Our target was an EthD domain-containing protein: MPAGSSSVIYPKGSNFNMDYYLNTHMPLAYKSWNQYGLKSWSVVQFPSDAEYCVQAILEWDTEESCQKALQSAETSTVMGDVKNFSDKSPTFLAGKVVGSS

Our starting binder was this nanobody: EVQLLESGGGEVQPGGSLRLSCAASGFTGPILWMSWYRQAPGKQREWVSTIFFEDFTEYAESVKGRFTISRDNAKNTLYLQMSSLRAEDTAVYYCAKPRYLNPRTESSVDSWGQGTLVTVKP

Folding the sequences together gives this model.
Amino acid sequence: MPAGSSSVIYPKGSNFNMDYYLNTHMPLAYKSWNQYGLKSWSVVQFPSDAEYCVQAILEWDTEESCQKALQSAETSTVMGDVKNFSDKSPTFLAGKVVGSS
Amino acid sequence: EVQLLESGGGEVQPGGSLRLSCAASGFTGPILWMSWYRQAPGKQREWVSTIFFEDFTEYAESVKGRFTISRDNAKNTLYLQMSSLRAEDTAVYYCAKPRYLNPRTESSVDSWGQGTLVTVKP
Repeated sequence: MPAGSSSVIYPKGSNFNMDYYLNTHMPLAYKSWNQYGLKSWSVVQFPSDAEYCVQAILEWDTEESCQKALQSAETSTVMGDVKNFSDKSPTFLAGKVVGSS
Repeated sequence: EVQLLESGGGEVQPGGSLRLSCAASGFTGPILWMSWYRQAPGKQREWVSTIFFEDFTEYAESVKGRFTISRDNAKNTLYLQMSSLRAEDTAVYYCAKPRYLNPRTESSVDSWGQGTLVTVKP
């Protein structure tokens, strides 16, 4: 089964609290979704002139693992936390890993 | 599976108001985004508004200040309050459930309602 990967991307101009995101939100997401196969997360901060300001990259056991996590009750807790660090909602992308080094 | 059922369409005079509803059923887990789209005769379907959870709302520029999206998560019902209606608002309005992708992109929608017709008489 190929691994899954997802991205959570926040648009340019968000009033984004990176300290909260890294120290509270992402640990909450990991704790909530590890049971469904979330393996790791990383966060990218883009230059201020990019169309997006922040991206979380999530690695999953499989693409199905990600889909099961998003359908879980815990996802209400994770997504209900977005208002505590961003004034804009994210864009989600998810897929299977089809190649790597 | 997921079913979306719109209601509340009809005829209205310019400047009038309508409230659209969309009942969602047949899903497991939370629905994160719900959206309204519309399609005027002979035109491509266009995004109107999206709500994330109950917390964040976004609107197409053409409807800002006139339309209000809301939802009741307990009832799994999405609403669109339309006011100051204009002839160019005439369209079939669709309730949509994006998968978990960009809420403004039609290709991210995995469930559509049947649509409800709104006609603004000239």

The site combined a helical stretch of the target, including Leu70, Met79 and Val82, a loop from Ser86 to Pro90, and a strand from Thr91 to Ala94. The nanobody reached it with its binding loops, CDR1, CDR2 and CDR3. Residues are numbered sequentially along each chain, not by an antibody scheme.

Each mutant was compared with the parent sequence, meaning the best design up to that point. However plausible they seem, all the structures and binding effects were computed, not measured.

## D55G and F56Y

We begin in CDR2, with D55G and F56Y together. The binder's Asp55 only grazed the target's Lys83, while Phe56 lay against Val82, Lys83 and the target loop from Ser86 to Ser89.

The pair made predicted binding weaker. Tyr56 hydrogen-bonded to the Ser86 backbone, but neither new residue held on to Lys83, and fresh contacts elsewhere did not compensate. Glycine may have loosened the loop, or the hydroxyl may have shifted the ring; we cannot separate the two.

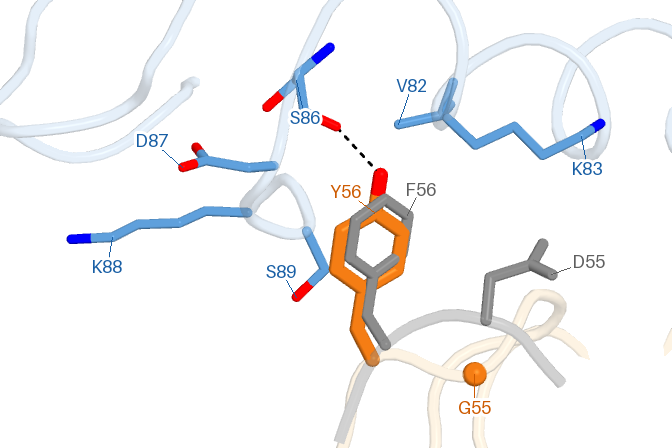
D55G and F56Y, with old side chains in gray, new in orange, and target residues including Lys83 and Ser86 in blue. Throughout, dashed lines are the polar contacts of just the one model drawn; the description keeps to bonds found in a majority of the models.

## P30L and F52Y

This mutant combined P30L with F52Y. In CDR1, Pro30 had touched the target's Gln71 and Thr75, while in CDR2, Phe52 had met Met79, Val82, Ser89 and Pro90.

Introduced into this binder, the swaps were a large setback for predicted binding. The nanobody could no longer be placed reliably. Losing proline's rigidity or burying a hydroxyl could each have been responsible.

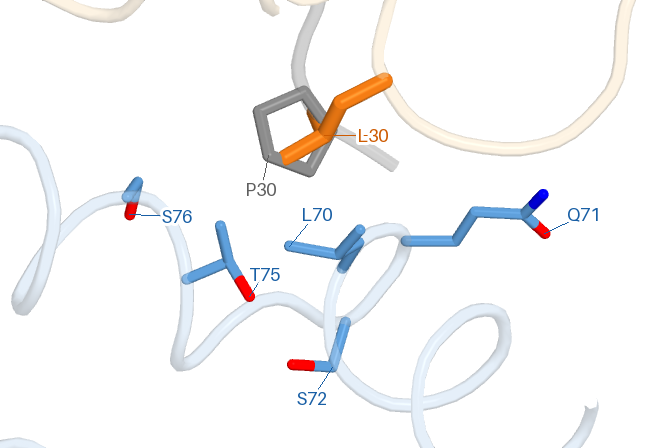
P30L beside the target's Gln71, Ser72 and Thr75.

## F56Q

F56Q put a flexible amide in place of the ring that rested on the target's Val82, Lys83 and adjoining loop.

When it was applied, contact with the target was predicted to weaken. No dependable binding geometry emerged. Glutamine probably could not reproduce the ring's broad, flat packing surface.

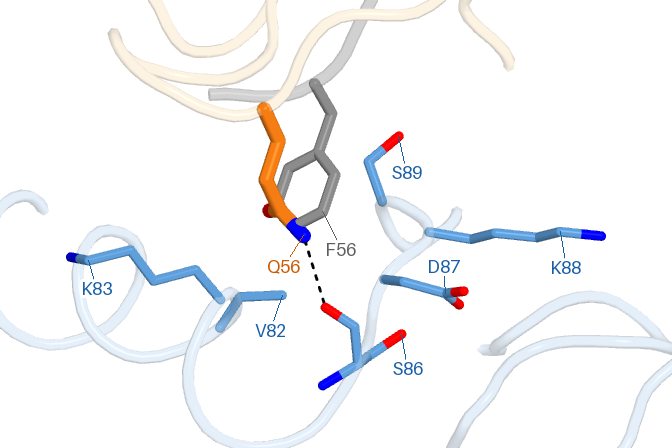
F56Q with the target's Val82, Lys83 and Ser86 to Ser89.

## F56E

F56E brought a negative charge to the same spot, where phenylalanine's target neighbors included Lys83, Asp87 and Lys88.

The swap made computed binding much weaker and left the pose uncertain. Nearby lysines did not guarantee a useful salt bridge. Losing the ring, and stripping water from a carboxylate near Asp87, may have outweighed any attraction.

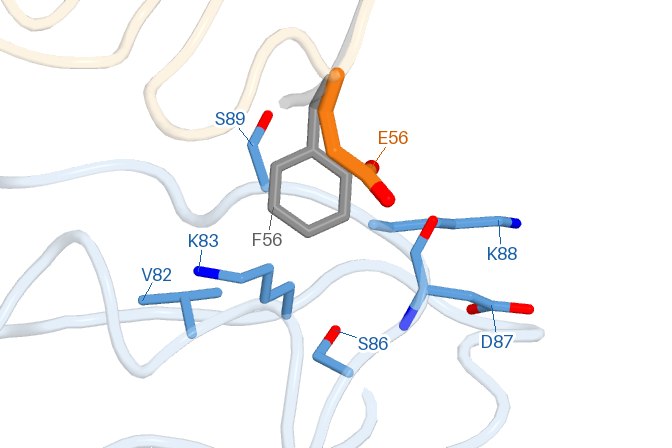
F56E laid onto the parent's pose, near the target's Lys83, Asp87 and Lys88.

## E58D

Further along CDR2, E58D shortened an acidic side chain that only brushed the target's Ser89.

In this binder, it was an essentially neutral change for predicted binding, and it was not kept. Asp58 made no lasting contact, while the binder's Thr28 gained a hydrogen bond to the target's Gln71. Position 58 seemed peripheral enough to tolerate the trim.

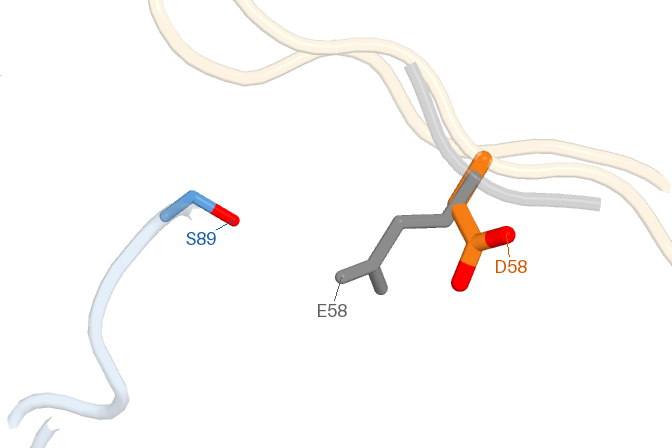
E58D beside the target's Ser89.

## F56H

F56H offered a smaller, more polar ring to the target surface that Phe56 had covered, around Val82 and Lys88.

With this swap, the modelled interaction weakened sharply, and no trustworthy pose remained. Aromatic character alone was apparently not enough, suggesting that the ring's size and nonpolar face mattered.

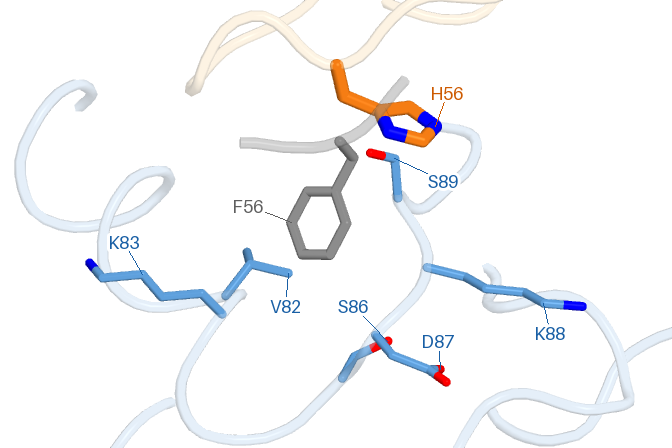
F56H among target residues including Val82, Asp87 and Lys88.

## F52S

F52S removed the binder ring that sat against the target's Met79, Val82, Ser89 and Pro90.

It made predicted binding weaker, with no clear placement on the target. A small, polar serine probably left this largely hydrophobic patch uncovered.

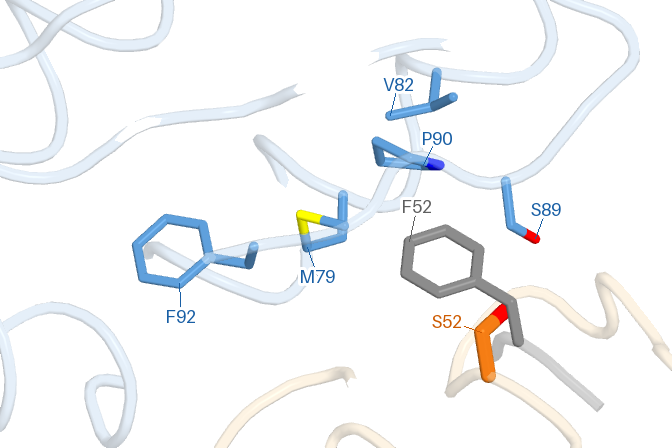
F52S with the target's Met79, Val82, Ser89, Pro90 and Phe92.

## L32G

Back in CDR1, L32G deleted the side chain that leaned on the target's Thr75 and Met79.

The swap was a major setback for computed binding. The complex was too uncertain to read contacts from, but lost packing against the helix was a likely cause, perhaps compounded by glycine's flexibility.

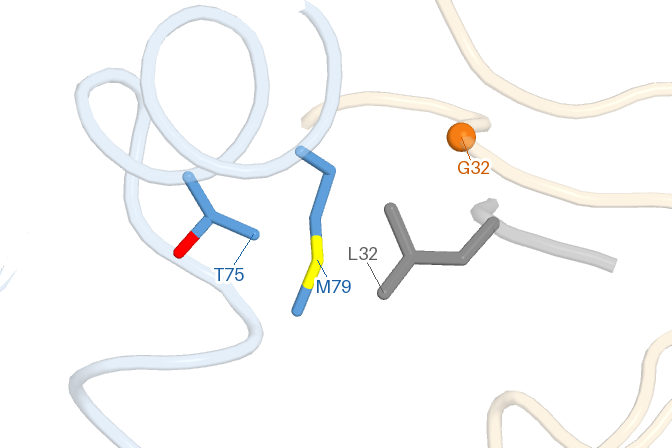
L32G next to the target's Thr75 and Met79.

## D55T and Y100W

Here D55T was paired with Y100W. Asp55 had skimmed the target's Lys83. Tyr100, in CDR3, had hydrogen-bonded to the target's Gln67 and nestled against it, Leu70, Phe92 and Ala94.

When both were applied, binding was predicted to stay about the same, and the parent sequence was retained. Thr55 still only skimmed Lys83. Trp100 kept Leu70 and Phe92 but lost Gln67 and Ala94. Its larger ring may have offset those losses, though threonine could also have contributed.

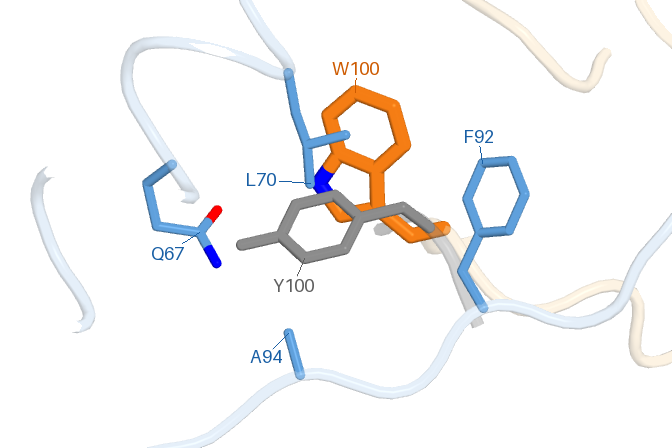
Y100W with the target's Gln67, Leu70, Phe92 and Ala94.

## F52L and F53L

F52L and F53L replaced neighboring CDR2 rings with leucines. Phe52 had contacted the target's Met79, Val82, Ser89 and Pro90, and Phe53 had lain on Ser76 and Gly80.

Together they made predicted binding stronger, and this mutant became the parent sequence. Both leucines settled against Met79, and the binder's Asp55 formed a salt bridge with the target's Lys83. Smaller hydrophobic side chains may have fitted the methionine better and let the loop reseat, but neither swap could be credited alone.

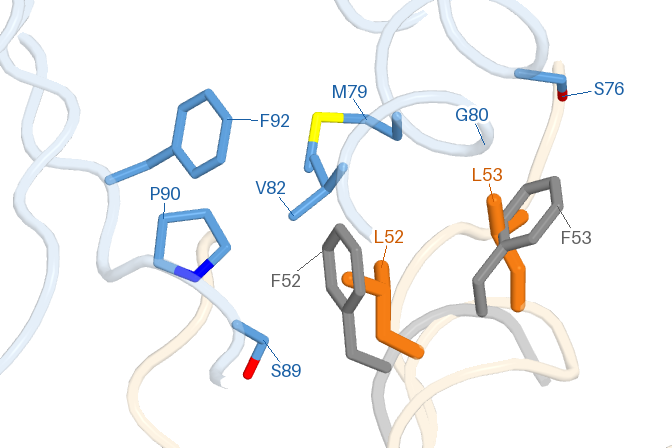
F52L and F53L with target residues including Ser76, Met79, Gly80 and Val82.

## L52S

From that new parent sequence, L52S replaced a leucine that touched the target's Met79.

Introduced here, serine was a severe setback for predicted binding, and the pose became unreliable. As with F52S, the likely lesson was that position 52 needed hydrophobic bulk.

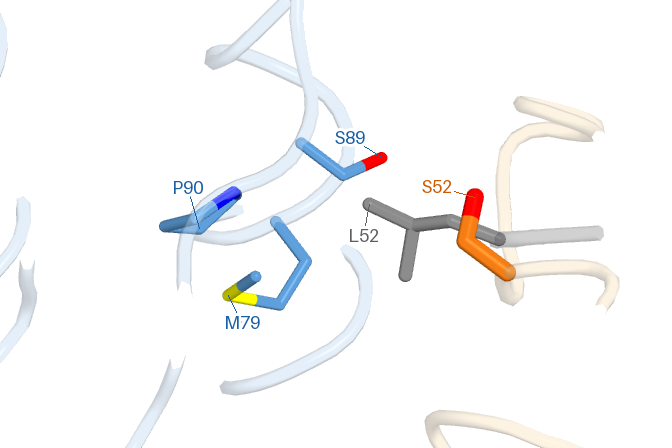
L52S near the target's Met79, Ser89 and Pro90.

## L101W

In CDR3, L101W enlarged a residue that now made only glancing contact with the target's Phe92.

When it was applied, the hold on the target was expected to weaken. Trp101 did pack against Phe92, but the binder's Tyr100 lost the target's Ala94. The bulky indole may have won its contact by displacing its neighbor.

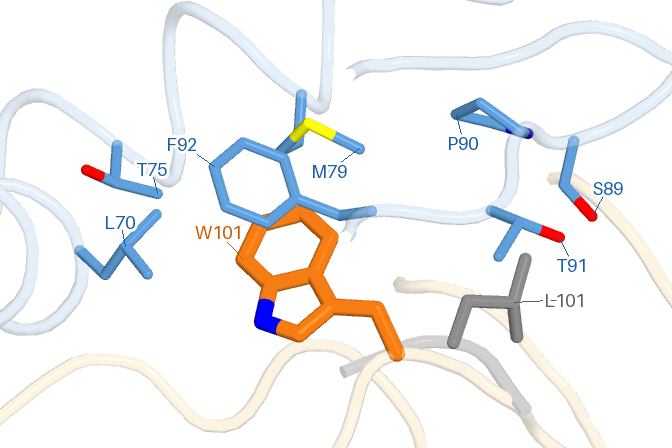
L101W with target residues including Leu70, Met79 and Phe92.

## L101I

L101I took the same leucine, at the edge of the target's Phe92, and moved its branch point closer to the backbone.

This made modelled binding stronger, and the swap joined the parent sequence. Ile101 packed against the target's Met79 and Phe92 and formed a backbone-to-backbone hydrogen bond with Phe92. Isoleucine favors an extended backbone, which may have aligned it with the target strand without tryptophan's bulk. CDR1 adjusted too: Leu32 traded the target's Met79 for Ser76, Trp33 reached Leu70, and Pro30 left Gln71.

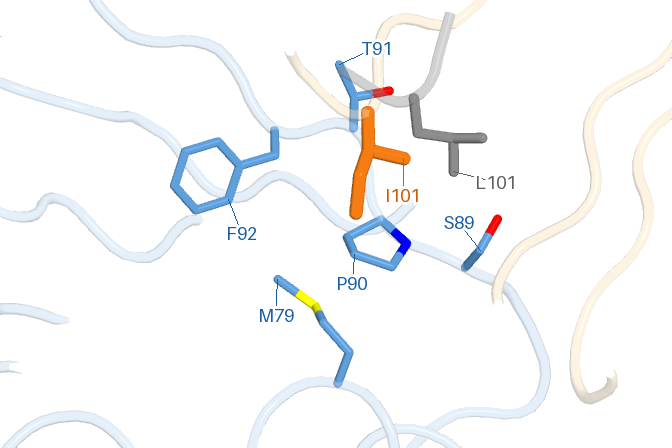
L101I with the target's Met79 and Ser89 to Phe92.

## L32S

L32S put a small polar group where the binder's leucine now rested on the target's Thr75 and Ser76.

It was a large setback for predicted binding, leaving no convincing pose. Even beside hydroxyl-bearing partners, this position seemed to need leucine's bulk, consistent with the glycine result.

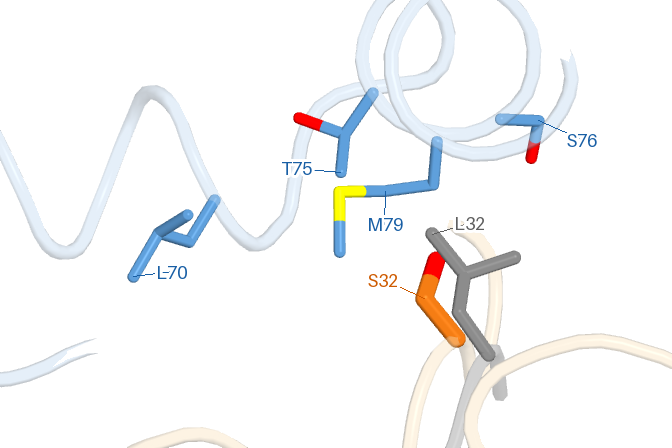
L32S beside the target's Leu70, Thr75, Ser76 and Met79.

## S108D

S108D added a negative charge at a CDR3 position that had no consistent contact with the target.

With it in place, binding was predicted to weaken greatly. Asp108 did not engage the target either, yet the binder's Trp33 lost Leu70, Tyr100 lost Ala94, and Pro30 and Leu32 reverted to earlier target partners. An altered CDR3 shape was possible, but the contacts did not explain so large a drop.

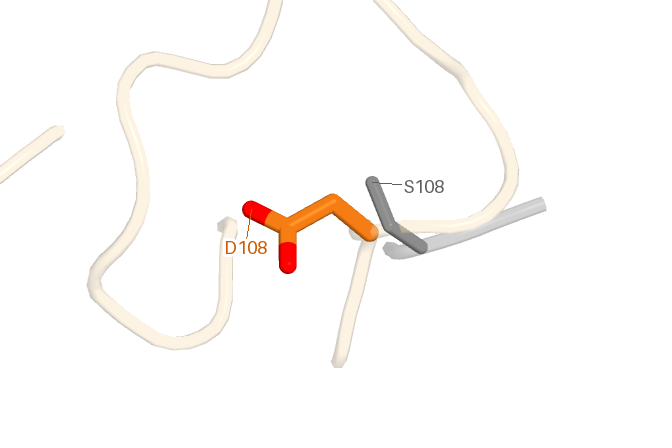
S108D, with the old binder laid onto the new pose and no target residue close enough to draw.

## F56L

F56L substituted a branched hydrophobic side chain for the ring lying on the target's Val82, Lys83, Asp87, Lys88 and Ser89.

The swap made predicted binding far weaker, and the binder's placement became doubtful. Hydrophobicity alone evidently did not suffice, pointing to the phenyl ring's particular shape. Why glutamine had cost less, in the earlier parent sequence, remained unexplained.

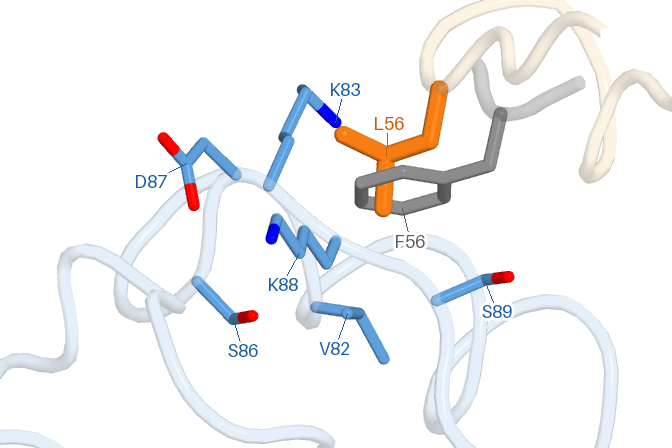
F56L with the target's Val82, Lys83 and Ser86 to Ser89.

## What this target wanted

The best design carried F52L, F53L and L101I: EVQLLESGGGEVQPGGSLRLSCAASGFTGPILWMSWYRQAPGKQREWVSTILLEDFTEYAESVKGRFTISRDNAKNTLYLQMSSLRAEDTAVYYCAKPRYINPRTESSVDSWGQGTLVTVKP

It was predicted to bind far better than the starting nanobody, with a confidently modelled interface.

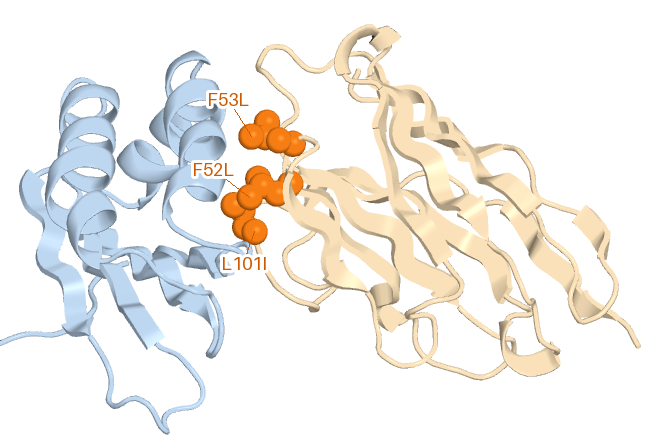
The final complex, with the target in pale blue, the binder in pale orange, and the F52L, F53L and L101I side chains as orange spheres.

The predictions favored medium-sized aliphatic side chains around the target's Met79, supplied by the binder's Leu53 and Ile101, with Ile101 also pairing with the backbone of the target's Phe92. They favored leucine at binder position 52 as well, although it was no longer among the direct contacts in the final model.

Around that center, they favored Phe56 on the target's Val82 and neighboring loop, Leu32 on the helix at Thr75 and Ser76, and an aromatic residue at binder position 100 against Leu70 and Phe92. Tyr100's hydrogen bond to the target's Gln67 and Asp55's salt bridge to Lys83 completed the interface, though neither was tested alone.

They argued against small or polar residues at binder positions 32 and 52, every tested replacement for Phe56, tryptophan at 101, and aspartate at 108, even though that position lay outside the interface.